# A minibinder against an SH3b domain from Prevotella

A tryptophan lies on one strand of this target, an SH3b domain-containing protein from Prevotella, offering its broad ring beside an isoleucine and a proline from a neighbouring loop. The binder facing it is a 77-residue minibinder. Every structure and outcome here is a computer prediction, and none has been tested in the laboratory.

Target: MAAMACWSAQAQAVKPVKMVIGPDGMACEYIGETADKYHAMCQDDGWVDKKESRIEYWSPEKGKGWVCCRKADGKVNIYKSADAKSAVVGQLTSTKGYIPESAACLGLEKGWYKVNKDGVVGYVKARTAWWRAKSLD

Starting binder: MPAKRRRITVDVEPSKTDPNFYEATAKVYESDADDPSTEVLTGTYNLSVKKSEAAKMGSMRGLRFFIREYVFFLLDQ

Here is the predicted structure of the unmutated complex.
């Protein structure tokens, strides 16, 4: 009897990342707060008034962040559609001793990241990839 | 059993041999969770960064943050 466990082996949902959106619209990862200010990672002093900012939770489902190959020395295909039988339109490569190539995350659905790598739009299997929240300026 | 804390520092400099790259050094420090005096250097990562990938990080601070997160990711594999 074939086990249905393969369906449950899909990549775990990515935990949303708490972001501080400042008055200039810049998004920085939250690291703490006082009574009236947020502390956020991407600025040297990183403190913004709560009255002039807001909290957002970023996730790949919302088309935020970046996607890299999960293996430290490997590559993953970027497919034309969310189907491994579709055409390969690009790759994300990670080379030992180097920071990996990255693609902008456009969304996550049913175990696939939708990505834009330098103008090439396609799909990467989520289990082969690593997502992070860093925003473009 | 005492839990461990990790702290990672990242230094990034232009490559002396290839103008299209930065060279990053990430140092990993570990301590007992409740005792900072136990902190010791446990690892060093030397990573090359293409300037075209670095530009995606928005700033030098953004790049250092990415490298820190990537080193945590490598340690957790």

At the start, Phe66, Tyr70 and Phe73 on the binder's second helix lie across the target's Ile99, Pro100 and Trp130. The binder's Ser48 pairs backbone to backbone with the target's Gly97 and Ile99, while its first helix meets the target's Ser102. Each round makes replacements in the running best, initially the starting binder, and is compared with it.

## The two helices and the target's proline loop

Round 1 combines Met57Tyr, Arg61His and Phe66Val, and the design is predicted to bind much more weakly. Tyr57 gains contacts with the target's Trp66 and Ser102, but His61 trades a salt bridge to the target's Asp44 for packing against Gln43. The small Val66 keeps the target's Arg132 while losing Cys68, Ile99 and Pro100, a plausible cost.

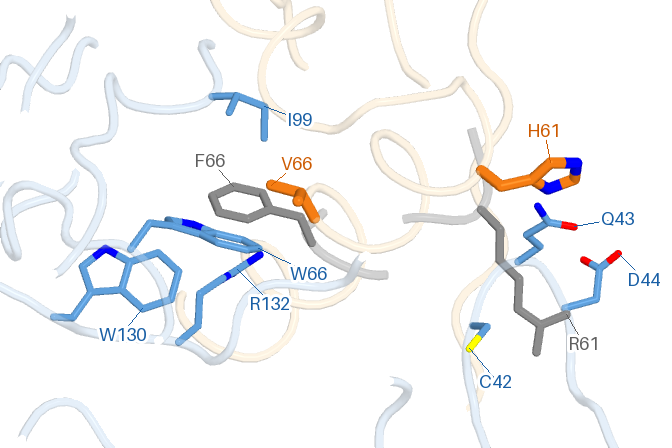
Arg61His and Phe66Val near the target's Asp44, Ile99 and Arg132, with old side chains gray, new ones orange and target residues blue. Throughout, dashed lines are the polar contacts of just the one model drawn; a bond that most other predictions lack is treated as absent in the text.

With Glu53Asp and Ile67Gln, round 2 is also predicted to bind far more weakly, and no reliable placement emerges. In the first helix, Glu53 hydrogen-bonds to the target's Ser102, which a shorter aspartate may struggle to reach. Glutamine at 67 puts a polar group where isoleucine rests on the target's Ile99.

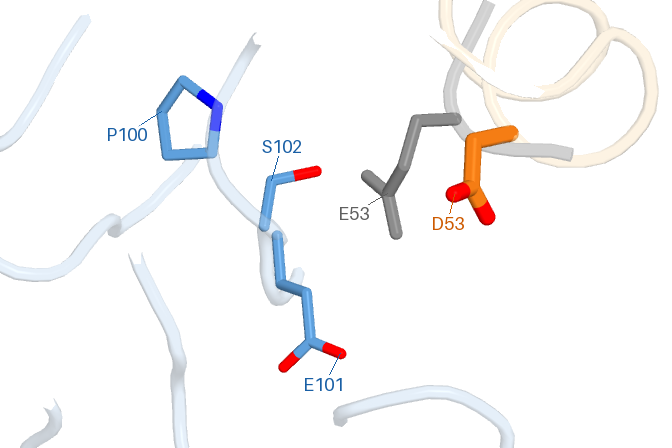
Glu53Asp, laid onto the earlier design's pose, beside the target's Pro100, Glu101 and Ser102.

Round 3 tries Lys56Arg and Arg61Trp, and predicted binding is essentially unchanged. Arg56 preserves the salt bridge to the target's Asp118 but drops Trp66 and Ser102. Trp61 gives up the target's Asp44 and settles against Cys42 and Gln43, so new packing may offset lost polar contacts. The starting binder remains the running best.

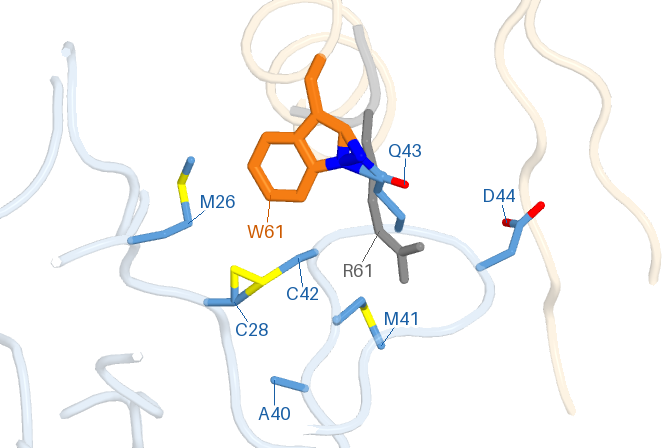
Arg61Trp among the target's Cys42, Gln43 and Asp44.

Glu53Val, Phe66Leu and Tyr70Phe, in round 4, give a design predicted to bind much more weakly. Its position on the target is uncertain. Valine cannot reproduce Glu53's side-chain hydrogen bond to the target's Ser102, and both aromatics over the target's Pro100 change at once, so the blame cannot be divided.

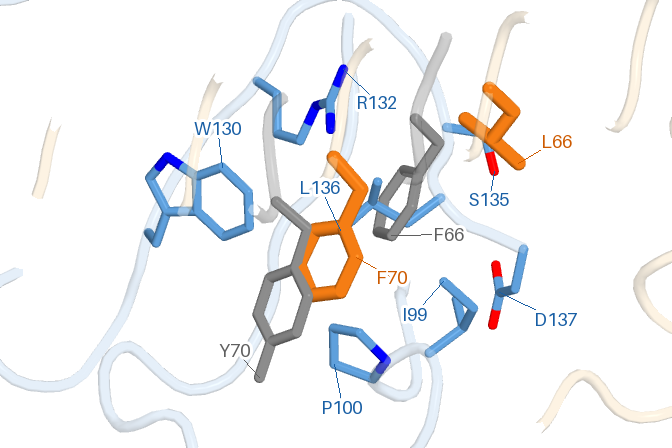
Tyr70Phe and Phe66Leu with the target's Ile99, Pro100, Trp130 and Arg132.

## Around the target's tryptophan

Round 5 pairs Glu69Gln with Tyr70Arg, and the design is predicted to bind more tightly. Gln69 packs against the target's Trp130, which the glutamate only grazes. The binder's Arg70 still lies on the target's Pro100 and Trp130, and adds hydrogen bonds to Ser94 and the backbone of target residues 69 to 71. Arginine seems suited here because its long stem can pack while its tip donates hydrogen bonds. Both replacements enter the running best.

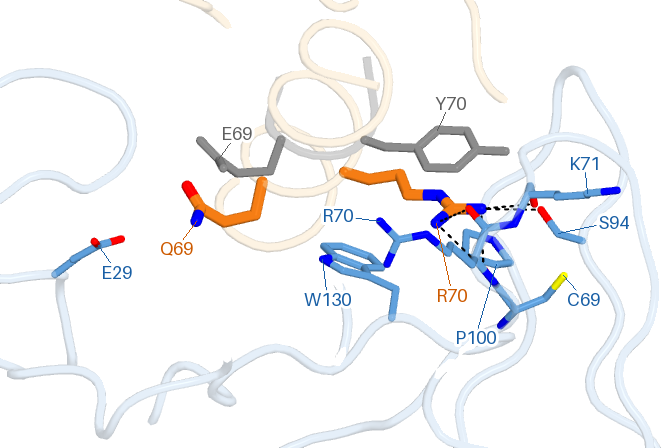
Tyr70Arg and Glu69Gln near the target's Cys69, Arg70, Lys71, Ser94 and Trp130.

Met57Gln, Ser59Arg and Arg64Tyr follow in round 6, and predicted binding is far weaker. Gln57 gains a hydrogen bond to the target's Arg132, but Arg59 loosens serine's contact with Asp137, and Tyr64 merely packs on the Gln43 that arginine hydrogen-bonds. The binder's Arg70 also rearranges its backbone partners, so the cost may be spread widely.

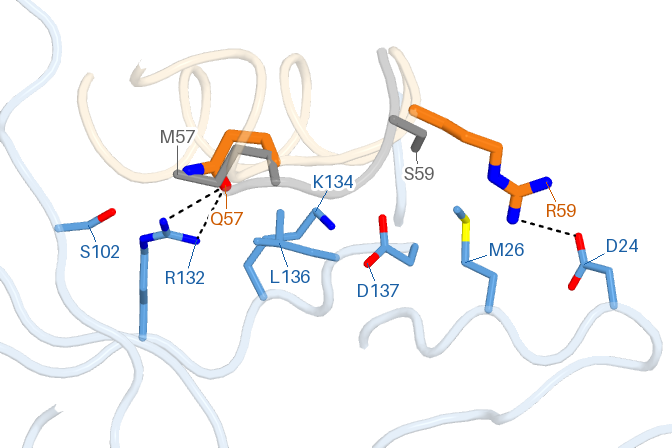
Met57Gln and Ser59Arg near the target's Met26, Arg132 and Asp137.

In round 7, Arg61Ser with Phe66Leu is predicted to bind much more weakly, and the model finds no dependable pose. In the running best, Arg61 pairs with the target's Asp24 and rests on Met26, while Phe66 spans the target's surface from Cys68 to Arg132. Smaller side chains probably leave both patches less well covered.

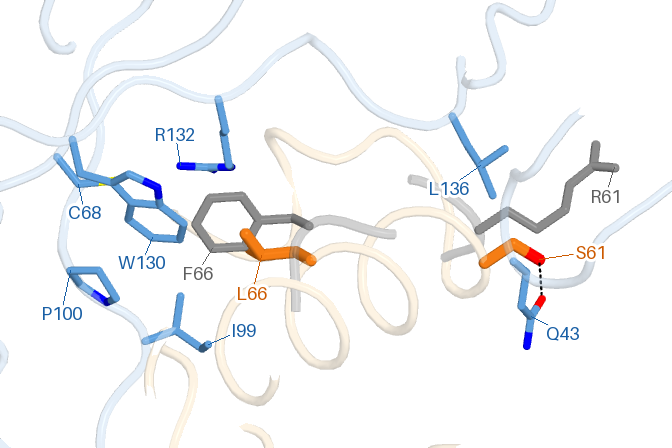
Phe66Leu and Arg61Ser with the target's Gln43, Ile99, Pro100 and Arg132.

Round 8 brings Asn46Met, Lys56Gly and Arg70Val, again predicted to bind far more weakly, with no convincing complex. Asn46 has little contact to lose. Glycine, however, removes the lysine that reaches the target's Trp66 and Asp118, and valine cannot supply arginine's hydrogen bonds. Both also tend to destabilize helices.

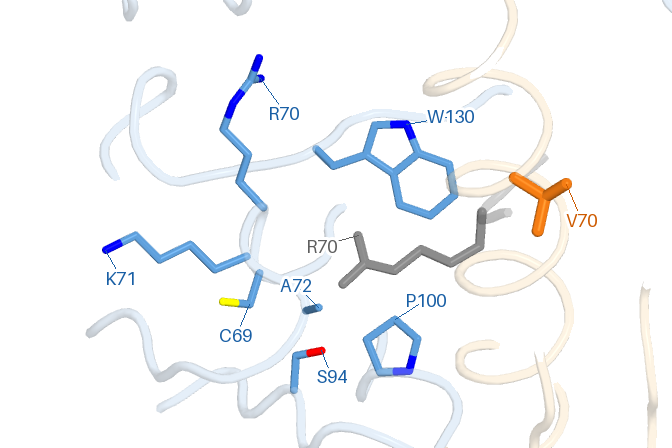
Arg70Val, laid onto the earlier design's pose, near the target's Ser94, Pro100 and Trp130.

Round 9 makes Phe66Gln, Arg70Tyr and Phe72His, and the design is predicted to bind much more tightly. Gln66 trades broad nonpolar packing for hydrogen bonds to the target's Arg132 and the backbone of Ala133 and Lys134, bonds that valine or leucine side chains could not make. The restored Tyr70 gives up arginine's hydrogen bonds and covers the target's Ile99, Pro100 and Trp130. His72 hydrogen-bonds to the target's Glu29, where phenylalanine has no steady partner.

The binder also shifts, bringing Arg5 and Arg7 of its first strand onto the target's His39, Ile31 and Asp45. The gain may lie in this whole arrangement, and no single replacement can claim it. All three pass into the running best.

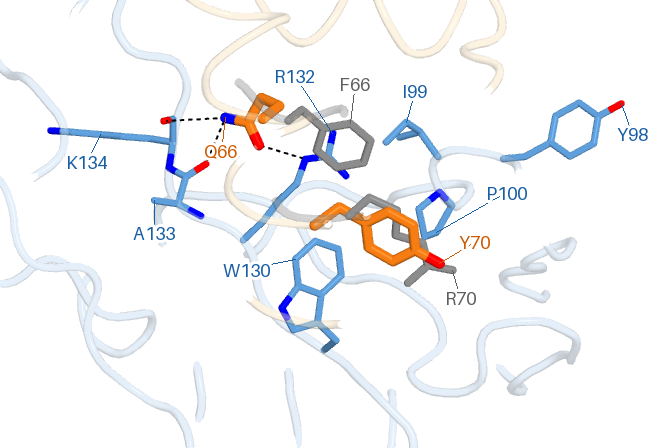
Arg70Tyr and Phe66Gln beside the target's Ile99, Pro100, Trp130, Arg132, Ala133 and Lys134.

## The second helix along the target's strands

Arg68Lys and Phe73Tyr make round 10, predicted to bind much more weakly. Lys68 keeps the charge but loses arginine's salt bridge to the target's Glu29 and only brushes Met41, suggesting that reach and shape matter. Tyr73 retains its packing and adds a hydrogen bond to the backbone of the target's Arg70, but first-strand contacts are lost.

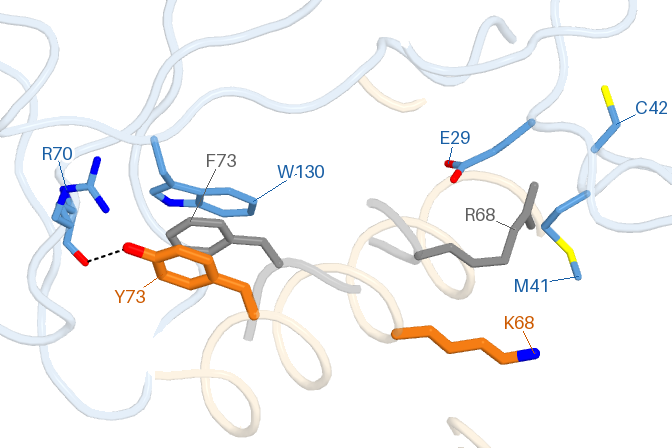
Phe73Tyr and Arg68Lys with the target's Glu29, Met41, Arg70 and Trp130.

Predicted binding is also far weaker in round 11, with Arg68Asn, Gln69Glu and Tyr70Phe. Phe70 keeps tyrosine's packing partners, which points toward the other replacements. Asn68 has no steady partner, and Glu69 loses glutamine's hold on the target's Arg132 and Ala133. Unlike an amide, a carboxylate cannot donate a hydrogen bond to backbone oxygen. The binder shifts and sheds first-strand contacts.

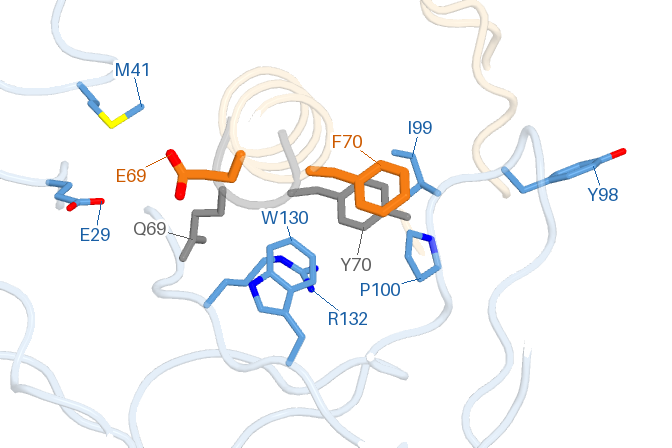
Tyr70Phe and Gln69Glu near the target's Ile99, Pro100, Trp130 and Arg132.

Round 12 introduces Asn46Leu, Met57Ser and Gln69Met, and the design is predicted to bind much more weakly. Position 46 stays marginal, while Ser57 loses methionine's backbone hydrogen bond to the target's Ser135. Met69 resembles glutamine in size but lacks its amide, and leaves the target's Arg132 and Ala133. The pose again moves at the first strand's expense.

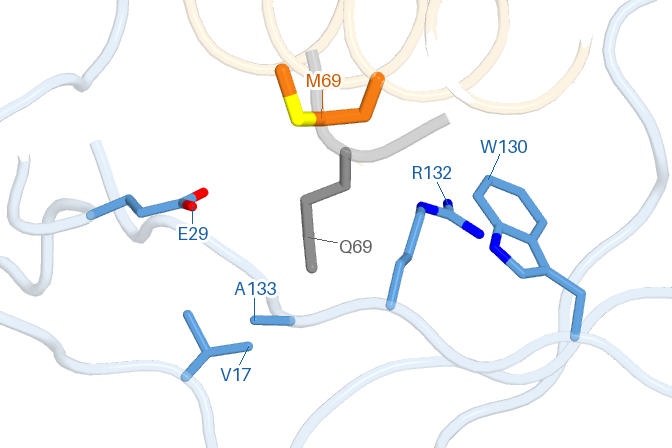
Gln69Met with the target's Glu29, Trp130, Arg132 and Ala133.

For Asp76Thr and Gln77Arg, round 13, the prediction is much weaker binding. Thr76 loses the salt bridge to the target's Lys15, and position 77 hardly meets the target before or after. That salt bridge may help seat the helix end, since the binder shifts and loses first-strand contacts, though the local changes explain little of so large a fall.

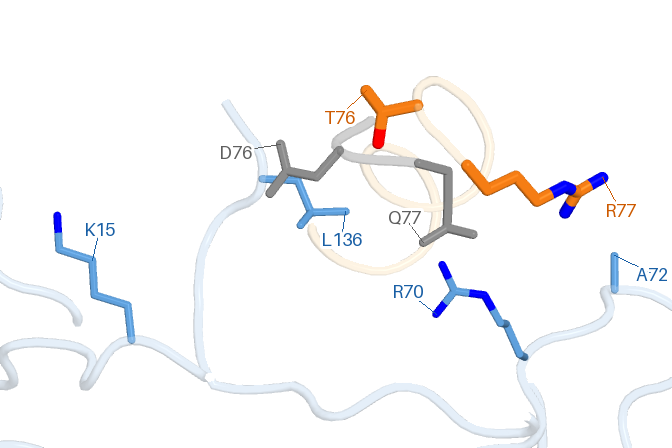
Gln77Arg and Asp76Thr near the target's Lys15, Arg70 and Ala72.

## The target's tail and its surroundings

Round 14 tests Glu53Leu and Arg61Lys, predicted to bind far more weakly. Leu53 packs on the target's Ile99 and Asp137 but forfeits hydrogen bonds to Ser102 and a salt bridge to Arg132. In the running best, Arg61 engages the target's Met26, Ala27, Gln43, Leu136 and Asp137. Lys61 instead pairs with the target's Asp45 in a shifted pose, and the binder's Arg7 loses that partner.

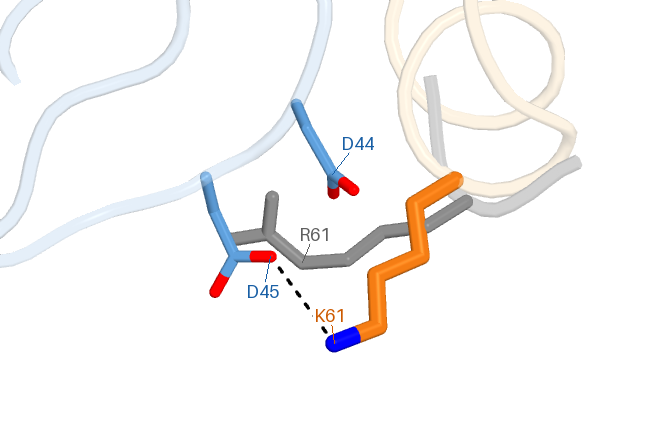
Arg61Lys, with the old binder laid onto the new pose, near the target's Asp44 and Asp45.

With Arg68Lys and Gln69Leu, round 15 is predicted to bind much more weakly. Lysine again misses the target's Glu29, and Leu69 cannot make glutamine's hydrogen bond to the target's Ala133 backbone. The binder's Lys56 regains a salt bridge to the target's Asp118, apparently too little to offset these losses and those on the first strand.

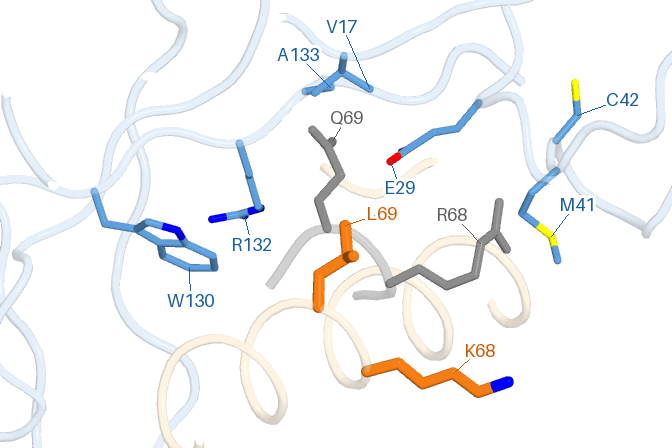
Gln69Leu and Arg68Lys with the target's Glu29, Met41, Arg132 and Ala133.

Lys56Glu and Phe65Ile, in round 16, leave predicted binding far weaker and the pose unresolved. Phe65 sits among the target's Met19, Glu29, Trp58, Ala133 and Leu136, a pocket that isoleucine probably fills poorly. Glu56 reverses the charge of a lysine that contacts the target's Trp66 and Ser102.

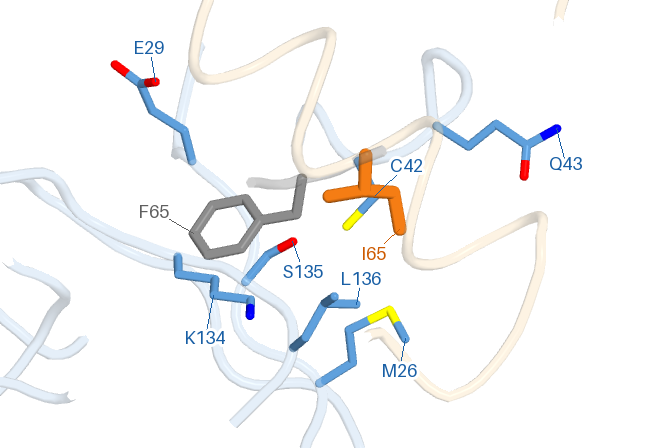
Phe65Ile near the target's Met26, Glu29 and Leu136.

Round 17 joins Arg61Lys, Ile67Trp and Arg68His, and the design is predicted to bind much more weakly, without a trustworthy pose. It removes the arginines that pair with the target's Asp137 and Glu29, and the bulky tryptophan may crowd the target's Ile99.

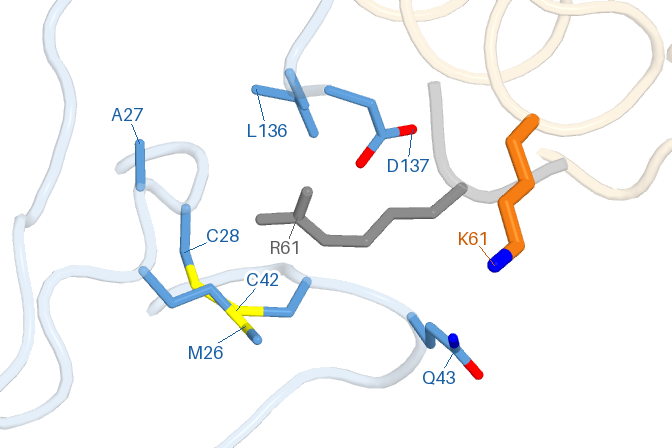
Arg61Lys, laid onto the earlier design's pose, near the target's Met26, Ala27, Leu136 and Asp137.

Arg5Lys, Arg68Ala and Asp76Leu make round 18, also predicted to bind far more weakly. None of the new residues holds a steady contact, so the links to the target's His39, Glu29 and Lys15 disappear. The binder shifts, and its Arg7 leaves the target's Ile31 and Asp45.

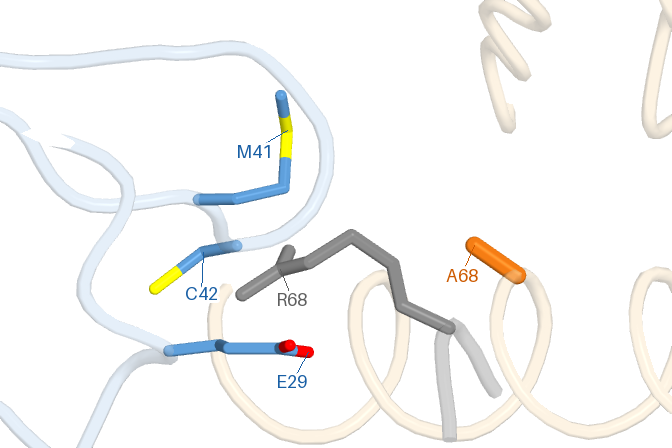
Arg68Ala beside the target's Glu29, Met41 and Cys42.

## The interface as a whole

The best design is that of round 9, which differs from the start by Phe66Gln, Glu69Gln and Phe72His. It has a confidently modelled interface and is predicted to bind much more tightly than the starting binder.

Its sequence: MPAKRRRITVDVEPSKTDPNFYEATAKVYESDADDPSTEVLTGTYNLSVKKSEAAKMGSMRGLRFQIRQYVHFLLDQ

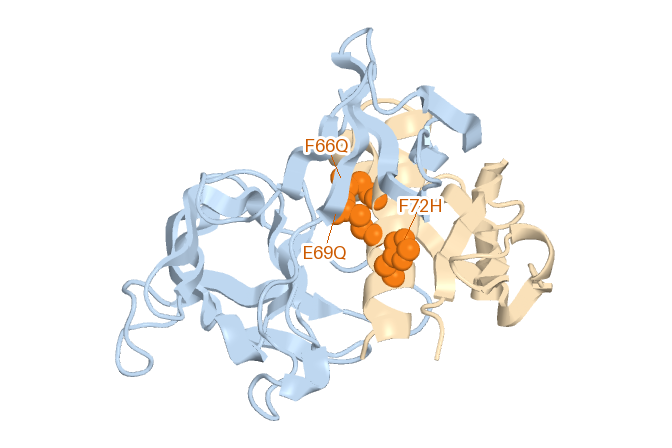
The final complex, target pale blue and binder pale orange, with side chains that differ from the start as orange spheres.

Because replacements always come in groups, preferences at single positions are inferences. The predictions favor a nonpolar core, with the binder's Ile67, Tyr70 and Phe73 covering the target's Ile99, Pro100 and Trp130, and Phe65 in the pocket by the target's Trp58. Arginine also serves at binder position 70 in an earlier pose. Beside this core, they favor glutamines at binder positions 66 and 69, whose amides suit the target's backbone around Ala133.

Around the edge, the favored binder offers Arg68 and His72 to the target's Glu29, Arg61 to Asp137, Asp76 to Lys15, Glu53 and Lys56 to Ser102, and Arg5 and Arg7 to His39 and Asp45. Its Ser48 keeps the backbone pairing with the target's proline loop. The predictions argue against lysine in place of the interface arginines, aliphatic side chains at binder positions 53, 66 or 69, and changes that pull the binder's first strand off the target.